A tryptophan in a surface loop was the most distinctive residue of the site studied here, on a ChrR-like cupin domain-containing protein from Dongiaceae. The site was formed by loops, and the binder was a nanobody. All structures and binding effects described below were predicted by computation, and none was measured.

Target sequence: MSDSVPGRRVVVTRSVPFHDYDMEGPLQRDMSYLPLSYRDDTKEGCYLMRMDPGAVTIAHDHPGFEEFMVLEGELVDSDGRRFRAGDFVSYQPGTRHNSWTESGCLLVVFEWGVRRAAPAGAPTGG

Starting nanobody: QVQLVETGGGLVQAGGSLRLSCAASGSTDGLFSMGWFRQAPGKEREFVATIIWSSGSTYYADSVKGRFTISRDNGKNMVYLQMHSLKPEDTAIYYCAAKFVVIGDGGIGKMYWGQGTQVTVSS

Structure prediction before any mutation:
């Protein structure tokens, strides 16, 4: 159905299936995601992430900012810090962490600030 | 390295019961959770039940609450799934999973999966 507001795109997340999140091969399907505004060509935007009870993530590097808000449930970060529904967390580029959940969780995740290769010969700002 | 072996699958009539077992061998240092997932033909794997190793807390998918019970035997590194009131829609391969958190190594999570055991519920 066409949206009558120019430039608006709506995702009704209650009616759209999540995709399996491929973490460590074909048997690791205790995590799933739903792209919202995320674009593969820029590696930026947001998506929903669902973690089933007892799920763990793999430590990974963040090429840009990675941010999330806990929508439901709870998430524990690698230092033992617990986040609950309503908490917002922001990671600077180049940070490395993993997380786990006891009861499961739903997050909205934002990725942005991924630097594209600079034009040839351009100085980098340090 | 951890190996998981499921047993207890089989053919049962609707309304019947089965008990699945999963034995973990190898080091269980850092074990965070053990649980069960299932996959029916042509469907995605779905969460069934999990138990958090340190607290004993249990969690269930809505579709199995009240019918399935997960439990453990810490002395034998065993987790069990007691299934009652089975329905044809419970037909699937059931997989045991063990999830680990290793603090001090960037909190690297590791997960292991068993080979699966078939449960078939006839109407």
């Amino acid at each position: 159905m066409s949206d009558s507001v120019p430039g608006r795109r709506v995702v009704v997340t209650r009616s759209v299936p999540f995709h399996d999140y491929d973490m460590e091969g074909p048997l690791q399907r205790d995590m799933s995601y739903l792209p919202l505004s995320y674009r593969d060509d820029t590696k930026e935007g947001c998506y929903l992430m669902r973690m089933d009870p007892g799920a763990v993530t793999i430590a990974h590097d963040h090429p840009g900012f990675e941010e999330f808000m806990v929508l439901e449930g709870e998430l524990v970060d690698s230092d033992g810090r617990r986040f609950r529904a309503g908490d917002f967390v922001s990671y600077q580029p180049g940070t490395r962490h993993n997380s786990w959940t006891e009861s499961g969780c739903l997050l909205v995740v934002f990725e942005w600030g991924v630097r594209r290769a600079a034009p040839a010969g351009a100085p980098t700002g340090g | 390295q951890v190996q998981l072996v499921e047993t207890g699958g089989g053919l049962v009539q609707a309304g019947g019961s089965l008990r699945l077992s999963c034995a973990a061998s190898g080091s269980t240092d850092g074990l965070f959770s053990m649980g069960w997932f299932r996959q029916a033909p042509g469907k995605e794997r779905e969460f069934v039940a999990t138990i958090i190793w340190s607290s004993g807390s249990t969690y269930y998918a809505d579709s199995v609450k009240g019918r399935f019970t997960i439990s453990r035997d810490n002395g034998k590194n065993m987790v069990y799934l007691q299934m009652h009131s089975l329905k044809p829609e419970d037909t699937a391969i059931y997989y045991c999973a063990a999830k680990f958190v290793v603090i001090g190594d960037g909190g690297i999570g590791k997960m292991y999966w068993g080979q699966g055991t078939q449960v078939t519920v006839s109407s």

Residues were numbered sequentially along each chain, not by an antibody convention. In the starting model, the target's Trp100 lay against the nanobody's Phe32, Val101 and Ile103. The target's Pro53 met Phe47, Thr50 and Tyr59, and its Asp30 formed a salt bridge with Lys99. Every mutation was made in the nanobody, and each mutant was built on and compared with the incumbent, the best design so far.

## Mutant 1: positions 33 and 100

Mutating serine 33 to aspartate and phenylalanine 100 to tryptophan was predicted to destabilize the complex greatly. Ser33, in CDR1, had hydrogen-bonded to the backbone of the target's Gly54, while Phe100, in CDR3, only grazed the target's Val56. The mutant could not be placed reliably on the target, so its contacts were unknown. Aspartate brings a charge and lacks serine's hydroxyl donor, which may have cost the backbone bond, but the bulkier tryptophan could also have been responsible.

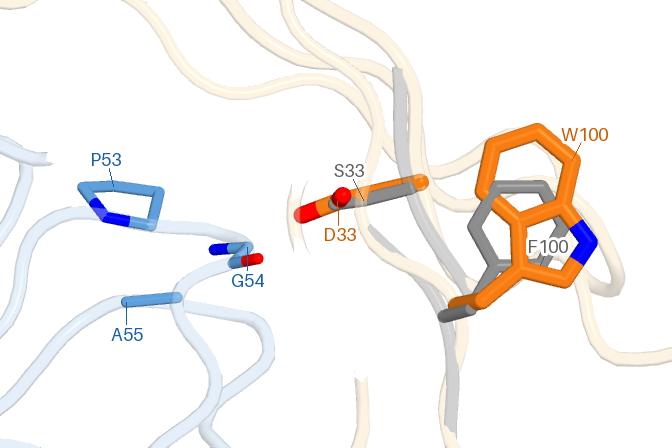
Serine 33 to aspartate and phenylalanine 100 to tryptophan, overlaid on the earlier pose near target Pro53, Gly54 and Ala55, with old side chains in gray, new ones in orange and target residues in blue. Throughout, dashed lines are the polar contacts of just the one model drawn; the discussion ignores those that don't recur across predictions.

## Mutant 2: positions 59 and 103

With tyrosine 59 to phenylalanine and isoleucine 103 to glutamine, the nanobody was expected to be a much weaker binder. Tyr59 of CDR2 had rested on the target's Pro53, Glu102 and Ser103, and Ile103 of CDR3 on its Trp100. No dependable binding geometry emerged. One mutation removed a hydroxyl beside polar residues and the other put an amide against an aromatic ring, and their effects could not be separated.

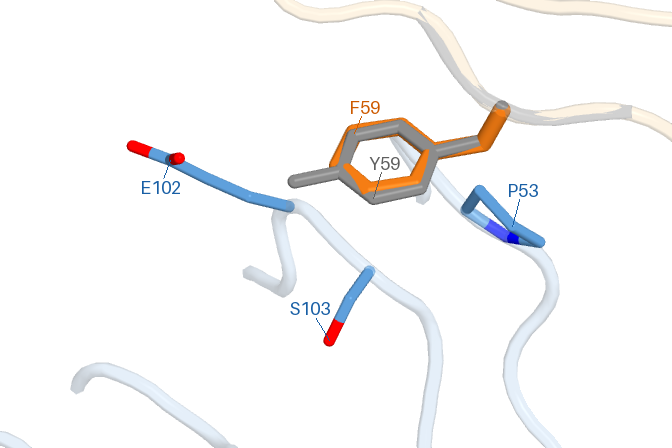
Tyrosine 59 to phenylalanine, overlaid on the earlier pose with target Pro53, Glu102 and Ser103.

## Mutant 3: positions 32 and 108

The combination of phenylalanine 32 to methionine and isoleucine 108 to tyrosine was far inferior by the score. Phe32 of CDR1 had spanned the target's Gly54, Val56, Trp100, Thr101 and Glu102, whereas Ile108 of CDR3 only brushed Ala59 and Asn98. The mutant's placement was uncertain. A flexible methionine may have failed to replace the flat ring that bridged these loops, although crowding by the new tyrosine was also possible.

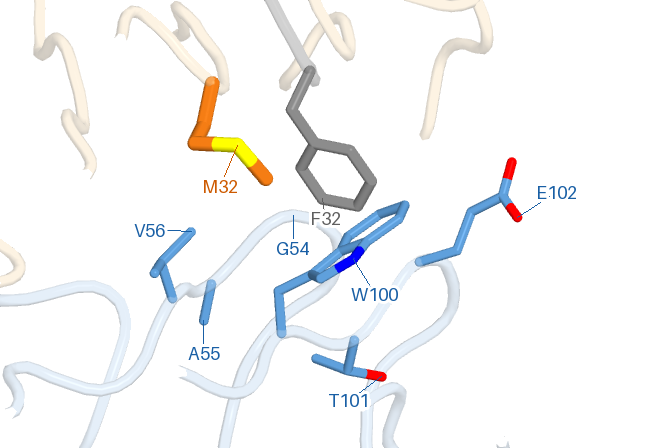
Phenylalanine 32 to methionine, with target Gly54, Val56, Trp100, Thr101 and Glu102.

## Mutant 4: positions 103 and 109

A large destabilization was predicted for isoleucine 103 to histidine together with glycine 109 to tyrosine. In the incumbent, Ile103 lay on the target's Trp100, and Gly109 of CDR3 sat lightly against Val56, Thr57, Ile58 and Asn98. The mutant yielded no trustworthy model of the complex. There may have been no room for a ring in place of glycine, or histidine may have been too polar a partner for the tryptophan.

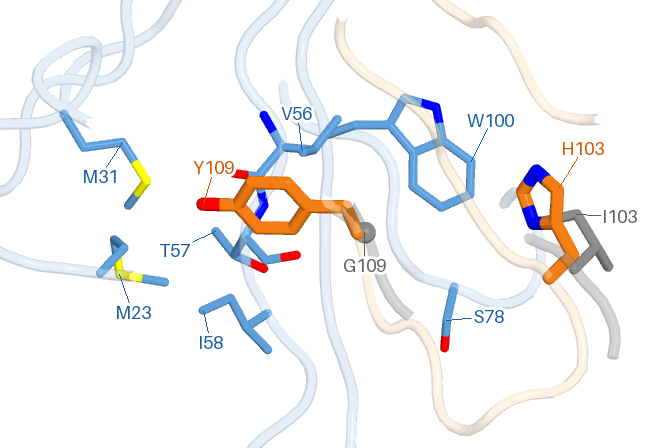
Glycine 109 to tyrosine and isoleucine 103 to histidine, overlaid on the earlier pose with target Val56, Thr57, Ile58 and Trp100.

## Mutant 5: positions 99 and 101

Mutating lysine 99 to arginine and valine 101 to isoleucine, both in CDR3, was predicted to stabilize the complex. Lys99 had paired with the target's Asp30 and lain against Val56. Arg99 kept the salt bridge, packed against Gly54 instead, and added hydrogen bonds to the backbone of Pro53 and Gly54. Its guanidinium group can donate in several directions, which suits an acid lying near exposed carbonyls.

The longer Ile101 retained valine's contact with the target's Trp100 and also reached Val56. Elsewhere, the nanobody's Thr50 gained a hydrogen bond to the Pro53 backbone, and its Met111 came to rest on Asp30. Neither mutation was tested alone, so the gain belonged to the pair. This mutant became the incumbent.

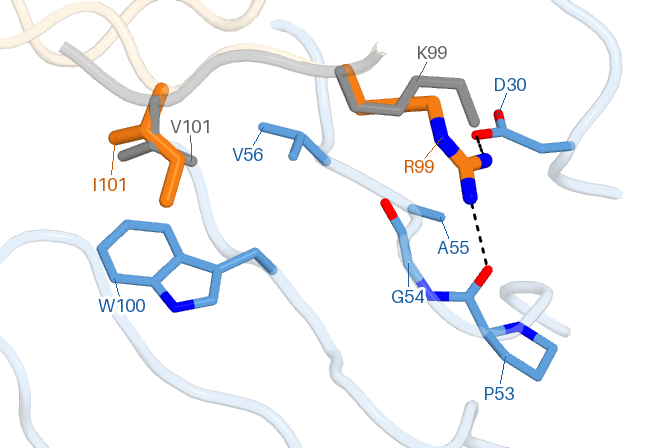
Lysine 99 to arginine and valine 101 to isoleucine, with target Asp30, Pro53, Gly54, Val56 and Trp100.

## Mutant 6: position 55

Serine 55 to asparagine was expected to give a much weaker binder. Ser55, in CDR2, had made only a glancing contact with the target's Glu102, yet the mutant could not be positioned with confidence. The contacts did not explain so large an effect.

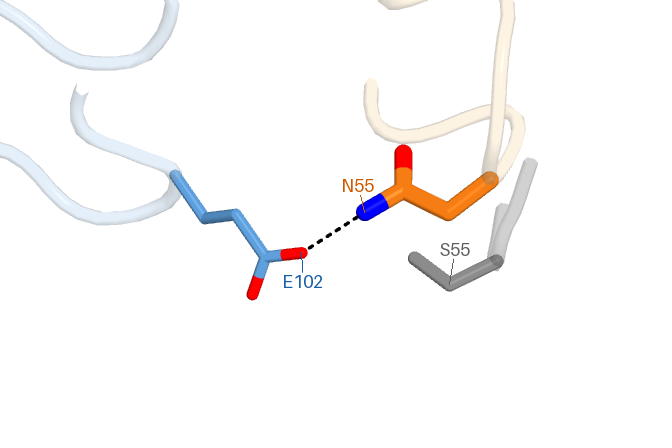
Serine 55 to asparagine, with target Glu102.

## Mutant 7: positions 50 and 99

Threonine 50 to proline, combined with arginine 99 to asparagine, was predicted to destabilize the complex severely. Thr50 of CDR2 and Arg99 had both hydrogen-bonded to the backbone of the target's Pro53, and Arg99 also engaged Gly54 and Asp30. No reliable arrangement was found for the mutant. Proline has no hydroxyl and can distort a strand, while asparagine is short and cannot form a salt bridge, so either could have undone this polar network.

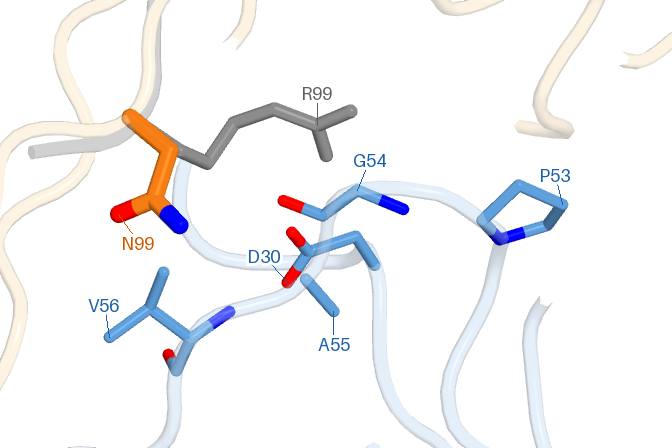
Arginine 99 to asparagine, overlaid on the earlier pose with target Asp30, Pro53, Gly54 and Val56.

## Mutant 8: position 107

Glycine 107 to serine left the score essentially unchanged. This CDR3 residue hydrogen-bonded through its backbone to the target's Asn98 both before and after, and the serine added some packing against the same residue. A main-chain bond needs no particular side chain, which probably explained the tolerance. The mutation was not retained.

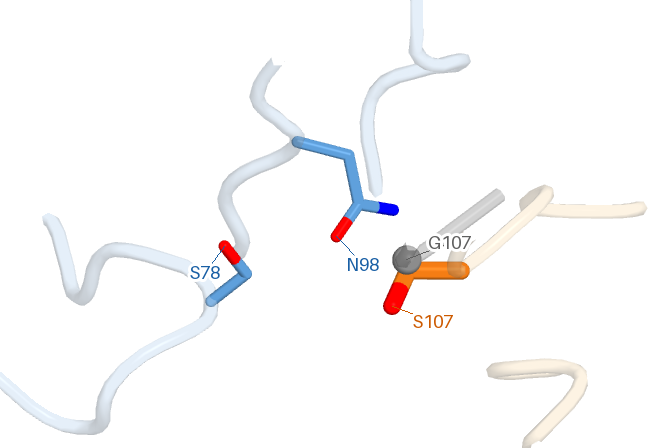
Glycine 107 to serine, with target Ser78 and Asn98.

## Mutant 9: positions 101 and 106

The mutant carrying isoleucine 101 to threonine and glycine 106 to glutamine was inferior by the score. Thr101 still met the target's Trp100 but no longer reached Val56. Gly106 of CDR3 had grazed Ala59 and Asn98, whereas Gln106 made no persistent contact. The nanobody's Arg99 gained a hydrogen bond to the target's Gln28 but lost those to the Pro53 and Gly54 backbone, and Thr50 lost its bond to Pro53. A smaller, more polar residue at 101 may have loosened the neighboring network, although the glutamine could have contributed.

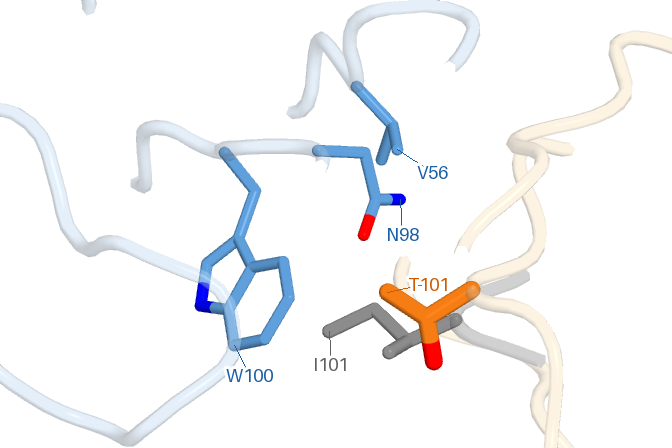
Isoleucine 101 to threonine, with target Val56, Asn98 and Trp100.

## Mutant 10: position 106

Glycine 106 to leucine was predicted neither to stabilize nor to destabilize the complex appreciably. In place of glycine's faint contacts with the target's Ala59 and Asn98, Leu106 packed against Arg96 and bonded to it through the nanobody backbone. The position evidently had room for a larger residue, but the new contacts brought no clear benefit, and glycine was kept.

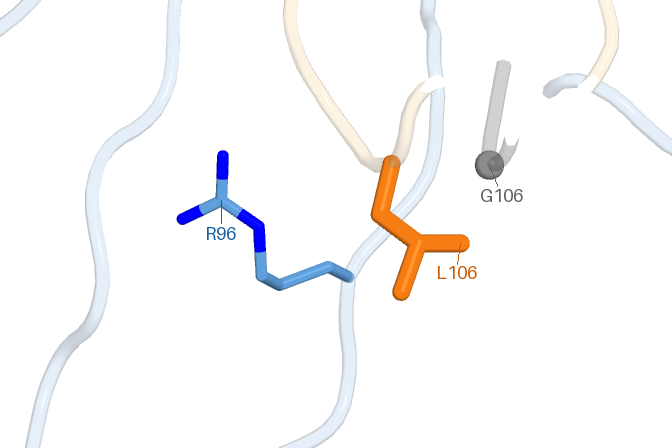
Glycine 106 to leucine, with target Arg96.

## Mutant 11: position 59

Tyrosine 59 to leucine, made alone, was far inferior by the score. The tyrosine had covered the target's Pro53, Glu102 and Ser103, and without it the predicted placement was unreliable. Aromatic rings stack well on proline, and a shorter, branched side chain probably could not cover the same surface.

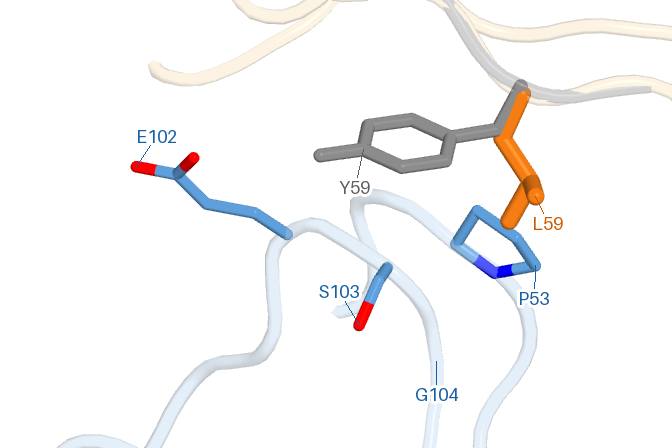
Tyrosine 59 to leucine, overlaid on the earlier pose with target Pro53, Glu102 and Ser103.

## Mutant 12: position 59

A much weaker binder was also expected from tyrosine 59 to arginine. Although arginine could in principle have paired with the target's Glu102, no convincing complex was obtained. Taken with the leucine result, this suggested that neither hydrophobicity nor a complementary charge could replace the tyrosine's fit over Pro53.

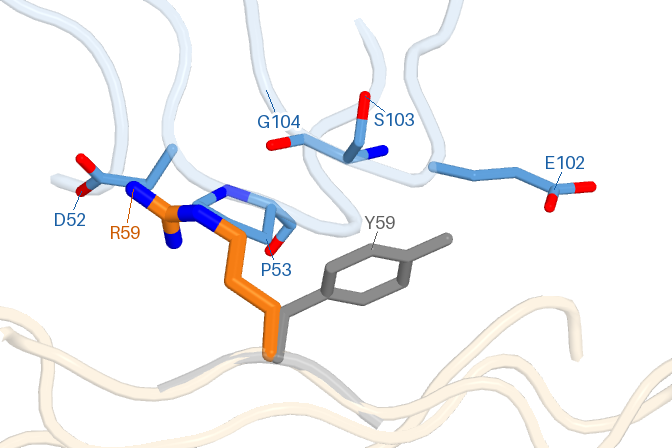
Tyrosine 59 to arginine, overlaid on the earlier pose with target Asp52, Pro53, Glu102 and Ser103.

## Mutant 13: positions 50 and 59

Together, threonine 50 to isoleucine and tyrosine 59 to phenylalanine were predicted to be strongly destabilizing. Both original residues had lain against the target's Pro53, with Thr50 bonded to its backbone, and the mutant's position was left in doubt. Each mutation removed a hydroxyl. Phenylalanine had now appeared in two poorly scoring mutants, but never alone, so a need for the tyrosine hydroxyl remained unproven.

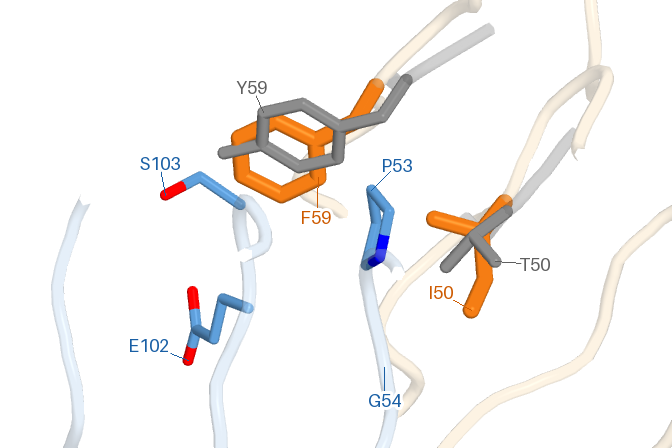
Tyrosine 59 to phenylalanine and threonine 50 to isoleucine, with target Pro53, Gly54, Glu102 and Ser103.

## Mutant 14: position 111

Methionine 111 to serine was expected to make the nanobody a stronger binder. Met111, in CDR3, had pressed against the target's Asp30, whereas Ser111 only skimmed Asp30 and Val56. The framework gained contacts, with Trp113 settling on the target's Asp30 and Phe37 on its Asp52. Removing a long nonpolar side chain from beside the salt-bridged aspartate may have let the framework sit closer. This mutant became the incumbent.

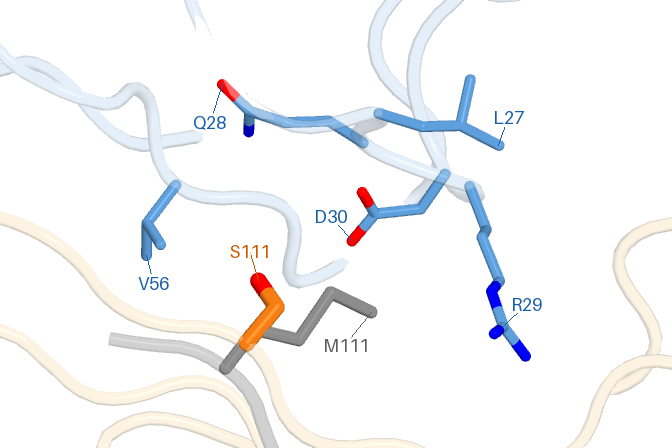
Methionine 111 to serine, with target Gln28, Arg29, Asp30 and Val56.

## Mutant 15: position 50

By the score, threonine 50 to tyrosine was far inferior. Thr50 had both packed against the target's Pro53 and hydrogen-bonded to its backbone, and the mutant could not be modelled on the target with confidence. Tyrosine carries its hydroxyl much farther out, on a bulky ring. Together with the proline and isoleucine mutants, each of which had a second mutation, this suggested that the position favored a small hydrogen-bond donor.

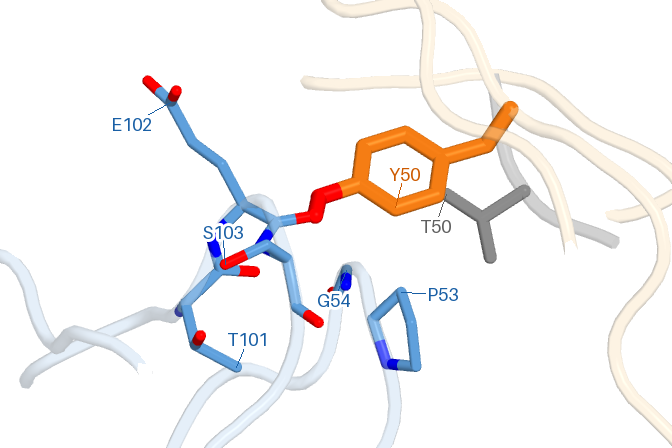
Threonine 50 to tyrosine, with target Pro53, Gly54, Thr101, Glu102 and Ser103.

## Mutant 16: position 109

With glycine 109 to alanine, predicted binding was about the same. Glycine had lain loosely against the target's Val56, Thr57, Ile58 and Asn98, and alanine packed against Val56. A methyl group thus appeared to fit without offering an advantage, and it was not carried forward.

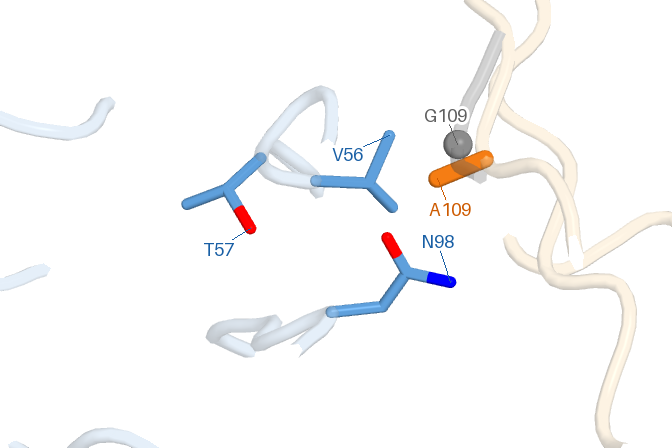
Glycine 109 to alanine, with target Val56, Thr57 and Asn98.

## Final design and preferences of the site

Mutant 14 was the best design overall, carrying lysine 99 to arginine, valine 101 to isoleucine and methionine 111 to serine. It was far superior to the starting nanobody by the score, and its interface was predicted with confidence.

Final nanobody: QVQLVETGGGLVQAGGSLRLSCAASGSTDGLFSMGWFRQAPGKEREFVATIIWSSGSTYYADSVKGRFTISRDNGKNMVYLQMHSLKPEDTAIYYCAARFIVIGDGGIGKSYWGQGTQVTVSS

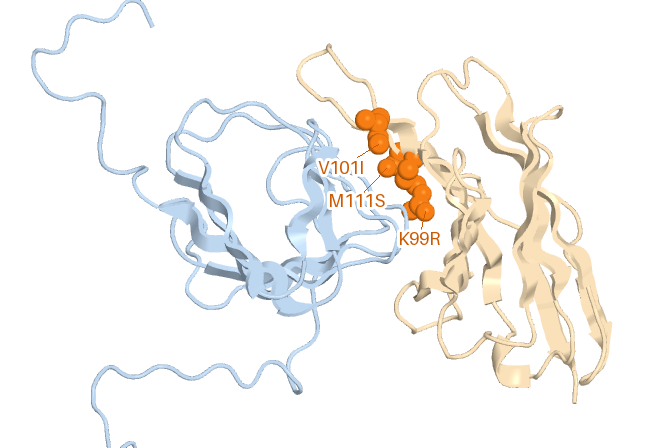
The final complex, with the target in pale blue, the nanobody in pale orange and the side chains that differ from the start as orange spheres.

The predictions favored a nanobody that surrounded the target's Pro53 and Gly54 and hydrogen-bonded to their backbone. This called for small hydroxyl residues at positions 33 and 50, tyrosine at 59, and arginine at 99, which also paired with the target's Asp30. Phenylalanine at 32 and isoleucine at 101 supplied nonpolar cover for the target's Val56 and Trp100. The evidence for positions 32, 33, 99 and 101 came from contacts and paired mutations only. Serine was preferred to methionine at 111, with the framework's Phe37, Phe47 and Trp113 lying against the target.

The predictions argued against bulk at position 50, leucine or arginine at 59 and asparagine at 55, and less certainly against polar replacements at 101 and 103. Leucine at 106, serine at 107 and alanine at 109 were tolerated, but their added contacts brought no predicted gain.